Side-chain changes in a minibinder directed at a bacterial toxin

The starting design was an 88-residue minibinder, and its target was a toxin, or possibly one domain of it, from the bacterial candidate phyla.

Target sequence: MAFSIKFNEEKNQLLKATRRVSFEDVLEALKKKNLLADIAHPSQKHPRQQLYVVRIKDYAYAVPYITDTKKQEIFLKTIYPSRILTKIYLKGGNNEKNK

Starting design: MARRARRRLRRLIRRVPDPRLRRRLMRRLRRLTDLHVLLAYDVFVHGLPGDEELDDEDGMWQFNYYFGGDEELSEEEFQEFKRVVRAQ

Predicted structure:
């Protein structure tokens, strides 16, 4: 059963201007199977607040989101690049000792 | 990797002047998984790639996401933490 994805357009324009990324990029990543992970909230009291990890242009971005099960909506809060997630999910955490 | 990130976050939190805030942040840090510690370290210690300044909205949300737990941290608490971060 599919959830509709929503976001704040004013935030989207700010992300475009300051981080050169958009919620449309996230939607494309989700459609093209560039979802790398779906990370649970640190507190079990917030099960509807999670974090997508998506690949955009060979980099990993974190996308906090909130699920509203009554409306069947996912609200994307923001998008930020993550060096750690890029190392973990795109460059491989495989750093074998010197050979 | 997470061990060093925890150590760096503890050192940062120790600089927080308000002892009640400092204790609350330490309790939350202890409860974070290694993955969440690495994410928090990336944001608050390492810094975001291509972004020289935390946006107050995104910074506040991330502060609460990692350190708020069951109750929201205040704007004043975020500003105190942000001053410590920026002094690094």
């Amino acid at each position: 059963m599919a959830f509709s994805i929503k976001f704040n357009e004013e935030k989207n324009q700010l992300l475009k201007a300051t981080r050169r990324v958009s919620f449309e990029d996230v939607l494309e990543a989700l459609k093209k199977k560039n979802l790398l992970a779906d990370i649970a909230h640190p507190s079990q009291k917030h099960p509807r607040q999670q974090l997508y990890v998506v690949r955009i242009k060979d980099y990993a971005y974190a996308v906090p989101y909130i699920t509203d099960t009554k409306k069947q909506e996912i609200f994307l809060k923001t998008i930020y690049p993550s060096r750690i997630l890029t190392k973990i999910y795109l460059k491989g955490g495989n750093n074998e000792k010197n050979k | 990797m997470a061990r060093r990130a925890r150590r760096r976050l503890r050192r940062l939190i120790r600089r927080v002047p308000d002892p009640r805030l400092r204790r609350r942040l330490m309790r939350r840090l202890r409860r974070l998984t290694d993955l969440h510690v690495l994410l928090a370290y990336d944001v608050f210690v390492h810094g975001l790639p291509g972004d020289e300044e935390l946006d107050d909205e995104d910074g506040m949300w991330q502060f609460n996401y990692y350190f708020g737990g069951d109750e929201e941290l205040s704007e004043e608490e975020f500003q105190e933490f942000k001053r410590v971060v920026r002094a690094q």

The binder's third helix lay against target I39, P42 and the stretch from Y80 to L85. The following loop and fourth helix offered aspartates to target K11 and R19, and aromatic rings to target H41, P42, P64 and K77. All structures and binding changes described here were computed, and none was observed experimentally. Each step was compared with the baseline, the best design up to that point.

Step 1. With E57R applied, predicted binding was maintained. Binder E57, in the fourth helix, had only grazed target K77, and the arginine found no lasting partner. The position seemed too peripheral in this design for charge reversal to matter, and the change was not kept.

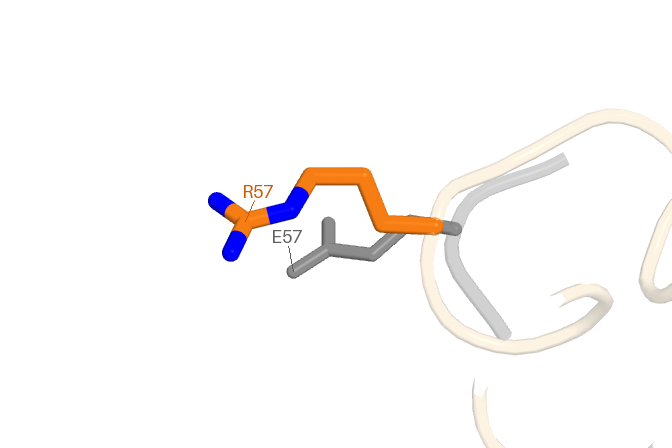
E57R, with the old binder overlaid on the new pose and no target residue near enough to draw; close-ups show old side chains in gray, new ones in orange and target residues in blue. In every panel, a dashed line is a polar contact in that particular model; a bond that most other predictions lack is treated as absent in the text.

Step 2. The consequence of P49G for predicted binding was negligible. The loop proline had rested on target P81, whereas glycine made no steady contact, and binder L48 left target Y80. New packing by the third helix may have compensated. The baseline stood.

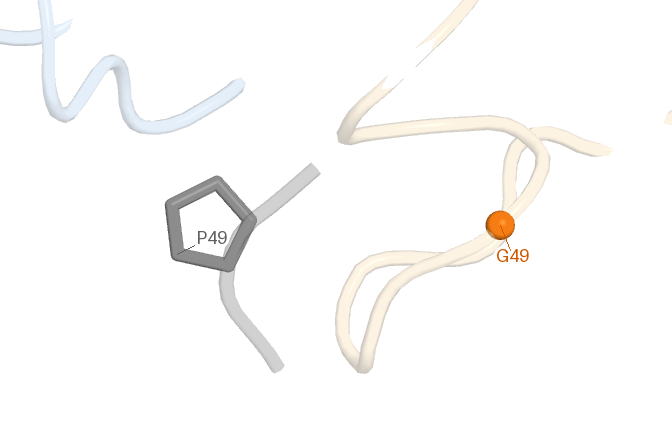
P49G, with the old binder overlaid on the new pose and no target residue within drawing range.

Step 3. D42Q was predicted to be affinity-neutral. In the third helix, the aspartate had hydrogen-bonded to target S82 and packed against I84. Glutamine kept that bond and added another to the target's P81 backbone, but packed against Y80 and S82 instead. The exchange brought no net advantage and was not adopted.

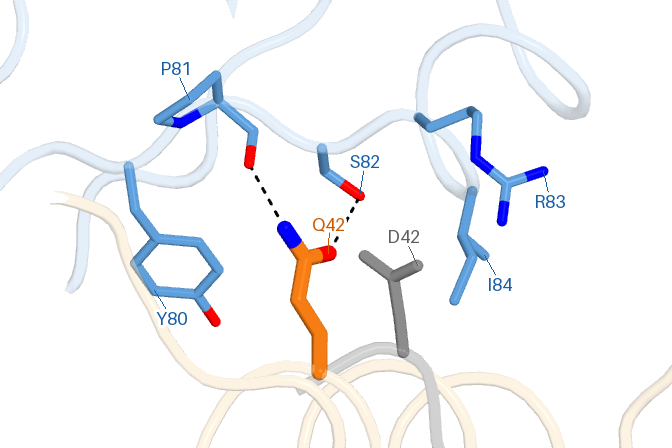
D42Q beside target Y80, P81, S82, R83 and I84.

Step 4. Together, L39F and D70G were harmful to predicted binding. Binder L39 had touched target L85, while D70, in the loop after the fourth helix, had hydrogen-bonded to target S43 and lain against K45. The variant could not be placed reliably on the target, so neither crowding by the ring nor loss of the carboxylate could be singled out. Both changes were dropped.

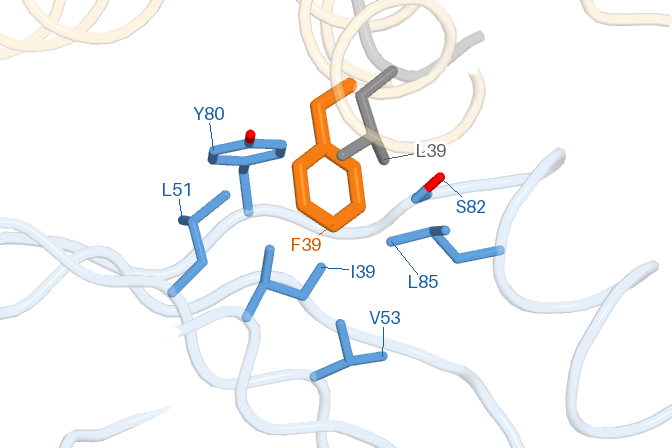
L39F among target I39, L51, V53, Y80, S82 and L85.

Step 5. The binder carrying Y65F was predicted to bind more strongly than the baseline. In the fourth helix, the tyrosine had packed against target H41 and P42. Phenylalanine retained both and also reached Q49, Q50 and L51. Removing the hydroxyl probably let the ring settle closer to the nonpolar L51 without the cost of burying a polar group. This design became the baseline.

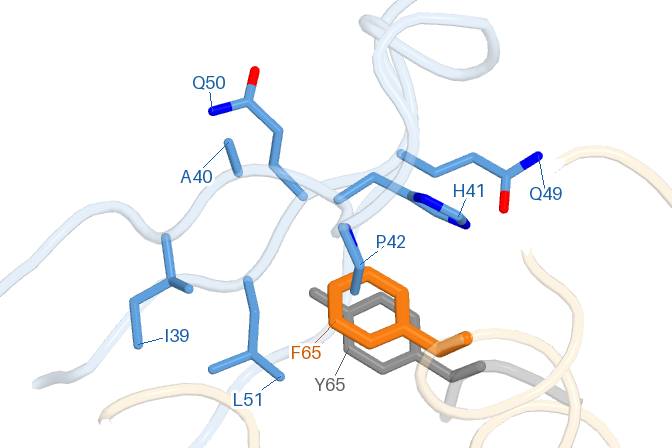
Y65F with target H41, P42, Q49, Q50 and L51.

Step 6. With L35E in place, binding was expected to remain about the same. Glutamate packed against target I39 as the third-helix leucine had, perhaps using its methylene groups while its charge stayed in solvent. Leucine was retained.

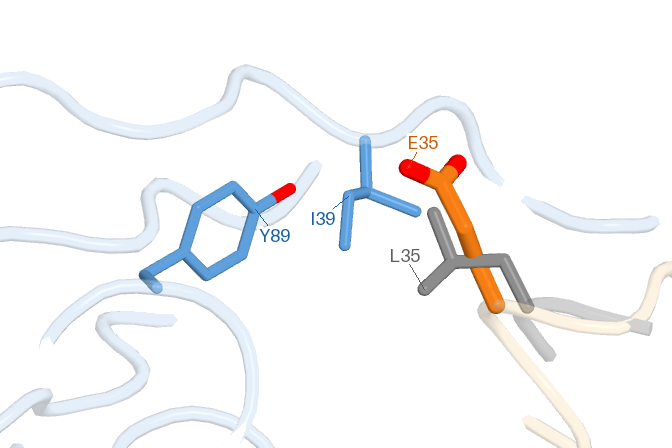
L35E near target I39 and Y89.

Step 7. For D42E, the computed result was a large gain in binding. Glutamate preserved the hydrogen bond to target S82, packed along S82, R83 and I84, and formed a hydrogen bond to the R83 backbone. The extra methylene probably brought the carboxylate within reach of backbone NH groups near the start of the target's helix, a favorable setting for negative charge. This would also explain why the equally long but neutral glutamine had not helped. The change was carried forward.

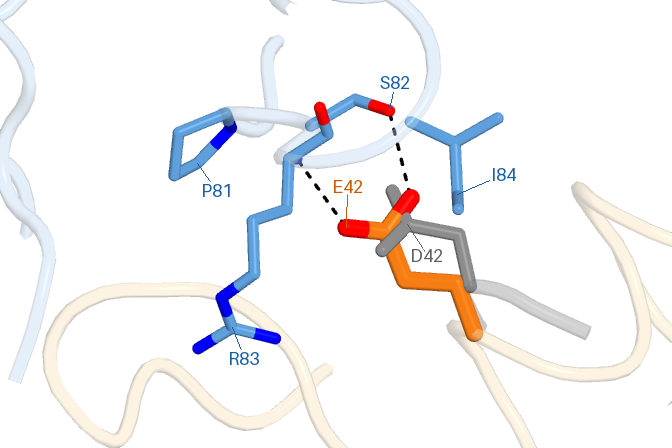
D42E against target P81, S82, R83 and I84.

Step 8. D58E was affinity-neutral in the prediction. Either acid at this fourth-helix position formed salt bridges with target K11 and R19, and both hydrogen-bonded to and packed against T78. The flexible basic partners apparently accommodated either length, and aspartate stayed.

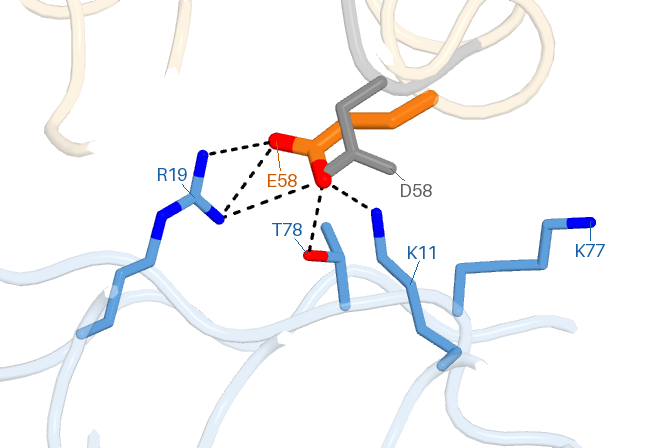
D58E with target K11, R19, K77 and T78.

Step 9. The pairing of P49V and D58S was detrimental to modelled binding. The proline had by now been packing against target Y59, P81, S82 and R83, but valine merely brushed R19. Serine gave up the aspartate's salt bridges and its hold on target T78, scarcely reaching K11. Either loss could have been responsible, and the pair was discarded.

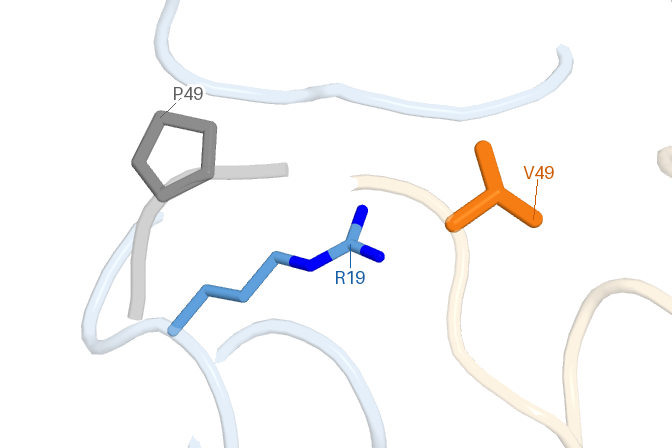
P49V near target R19, with the old binder overlaid on the new pose.

Step 10. With G50A and E57K, the binder was predicted to bind more weakly than the baseline. The loop glycine had skimmed target R83, and E57 had acquired a salt bridge with target K77; neither replacement held a steady contact. Charge reversal may have cost more than in step 1 now that this bridge existed, or alanine may have constrained the loop. Neither was kept.

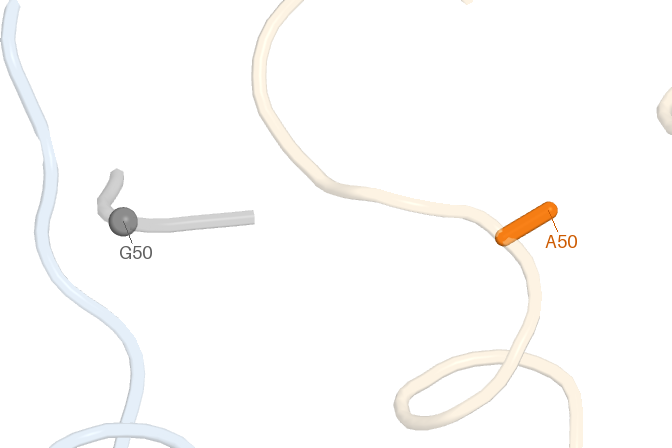
G50A, with the old binder overlaid on the new pose and no target residue close enough to show.

Step 11. With L48R applied, predicted binding was reduced. The loop leucine had lain against target Y80, whereas arginine made no persistent contact. A positive side chain was presumably a poor substitute for nonpolar packing so near target R19. The baseline was unchanged.

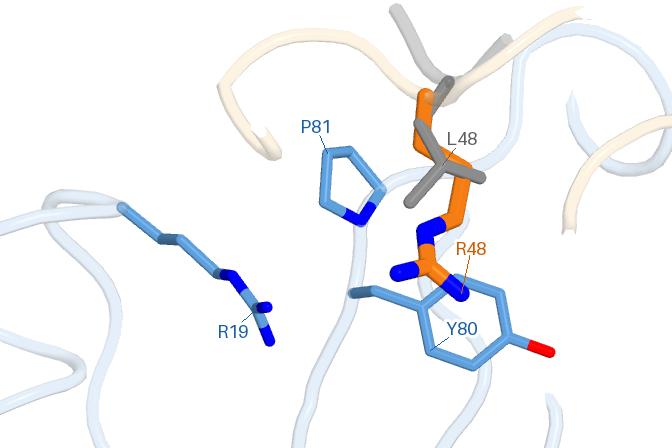
L48R near target R19, Y80 and P81.

Step 12. The consequence of E42V with E52I was a large predicted loss of binding, and no dependable pose emerged. Binder E42 had engaged target S82 through I84, while E52, in the loop, had packed against target R19 and P81 and formed a salt bridge with R19. Branched hydrocarbon side chains could supply none of the polar bonds, although the share of each change remained unknown. Both were rejected.

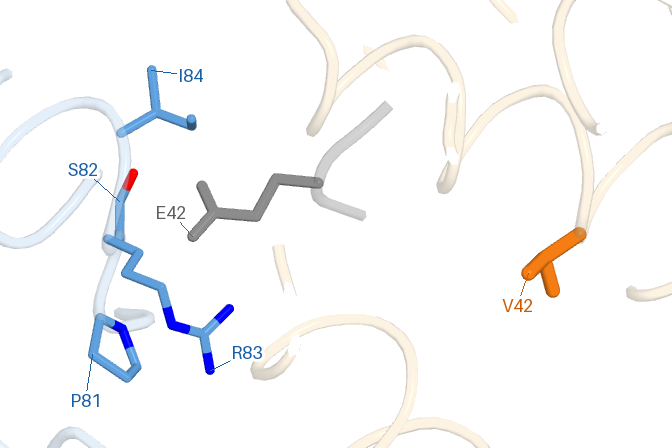
E42V beside target P81, S82, R83 and I84, with the variant overlaid on the earlier design's pose.

Step 13. L39I and Q62W were jointly predicted to be affinity-enhancing. Isoleucine maintained the leucine's contact with target L85. In the fourth helix, glutamine had touched and hydrogen-bonded to target Y80; tryptophan gave up the bond but spread across L51, A62, P64 and Y80. Binder E42 and G47 also gained hydrogen bonds to target Y80 through their backbones. Coverage of this nonpolar patch was a plausible cause, though neither change was tested alone. Both entered the baseline.

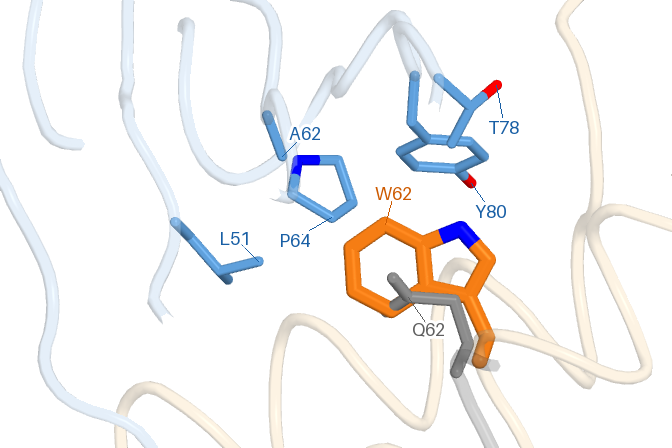
Q62W among target L51, A62, P64, T78 and Y80.

Step 14. For predicted binding, H36Q with L54E was severely harmful. Glutamine in the third helix preserved the histidine's hydrogen bond to the target's A40 backbone and its packing on P42, but lost target I39. In the loop, L54 had packed against target Y80, whereas glutamate touched L14 instead. Weaker nonpolar packing at either site might have contributed, and the pair was set aside.

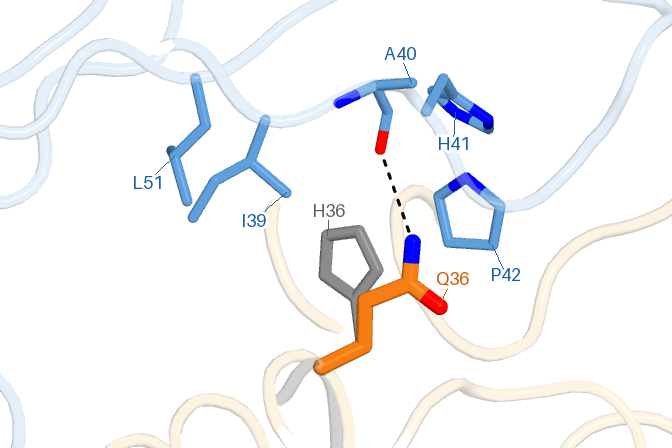
H36Q with target I39, A40, H41, P42 and L51.

Step 15. The P49Y variant was expected to bind more weakly than the baseline. Tyrosine lost the proline's contact with target P81 and gained none, while binder E42 slipped from target R83 and binder W62 from target Y80. Since glycine had been tolerated earlier, the bulky ring may have disturbed the loop and neighboring contacts. Proline was kept.

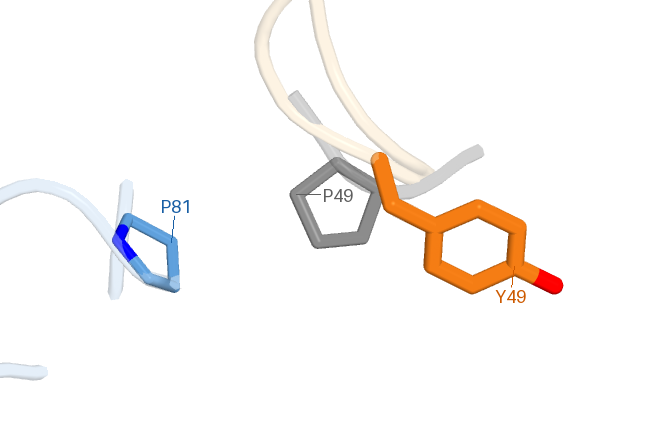
P49Y beside target P81.

Step 16. With E42N and F65L applied, predicted binding fell sharply. Asparagine still hydrogen-bonded to target S82 but lost the glutamate's bonds to the R83 and I84 backbone. Leucine packed against target H41, P42 and L51, but lacked the phenylalanine's contact with Q49 and its backbone bond to H41. Binder L48 also lost its packing. Both replacements probably reached less well, though their effects could not be separated, and neither was retained.

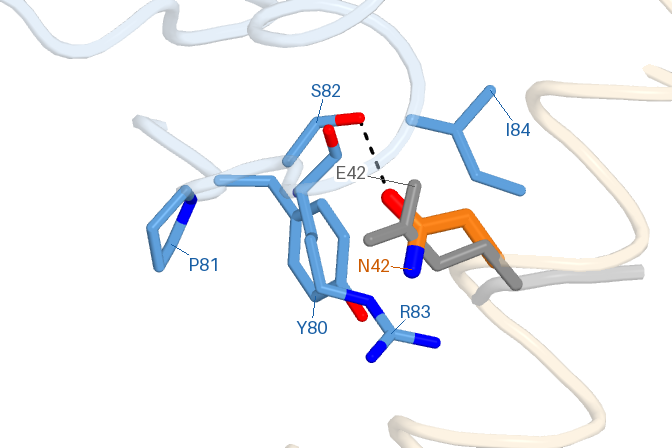
E42N with target Y80, P81, S82, R83 and I84.

The best design was that of step 13, carrying L39I, D42E, Q62W and Y65F. It had a confidently modelled interface and was predicted to bind far better than the starting design.

Final design: MARRARRRLRRLIRRVPDPRLRRRLMRRLRRLTDLHVLIAYEVFVHGLPGDEELDDEDGMWWFNFYFGGDEELSEEEFQEFKRVVRAQ

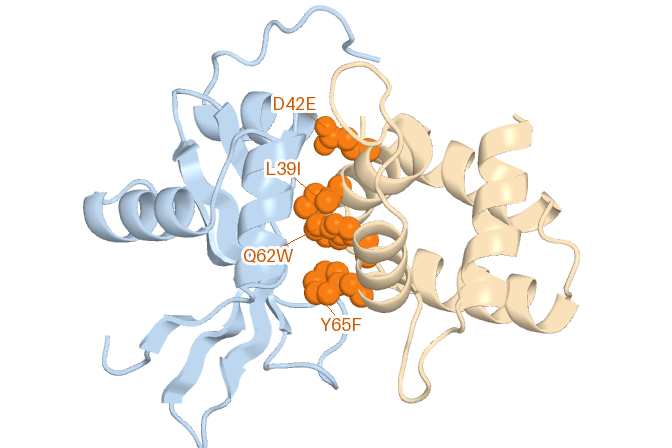
The final complex, with the target in pale blue, the binder in pale orange and side chains differing from the start as orange spheres.

The predictions favored a long acidic side chain at binder position 42, reaching target S82 and the R83 and I84 backbone, and phenylalanine at 65, between target H41, P42 and L51. Tryptophan at 62 over target L51, A62, P64 and Y80 was favored in combination with isoleucine at 39 against target L85. They also supported keeping leucine at binder position 48 against target Y80 and, less directly, H36, L54 and an acid of either length at 58, facing target K11 and R19. Arginine at 48 and tyrosine at 49 were disfavored individually. Paired changes further cautioned against shortening binder residue 42 or 65, enlarging residue 39, and removing the acids that faced the target's basic side chains.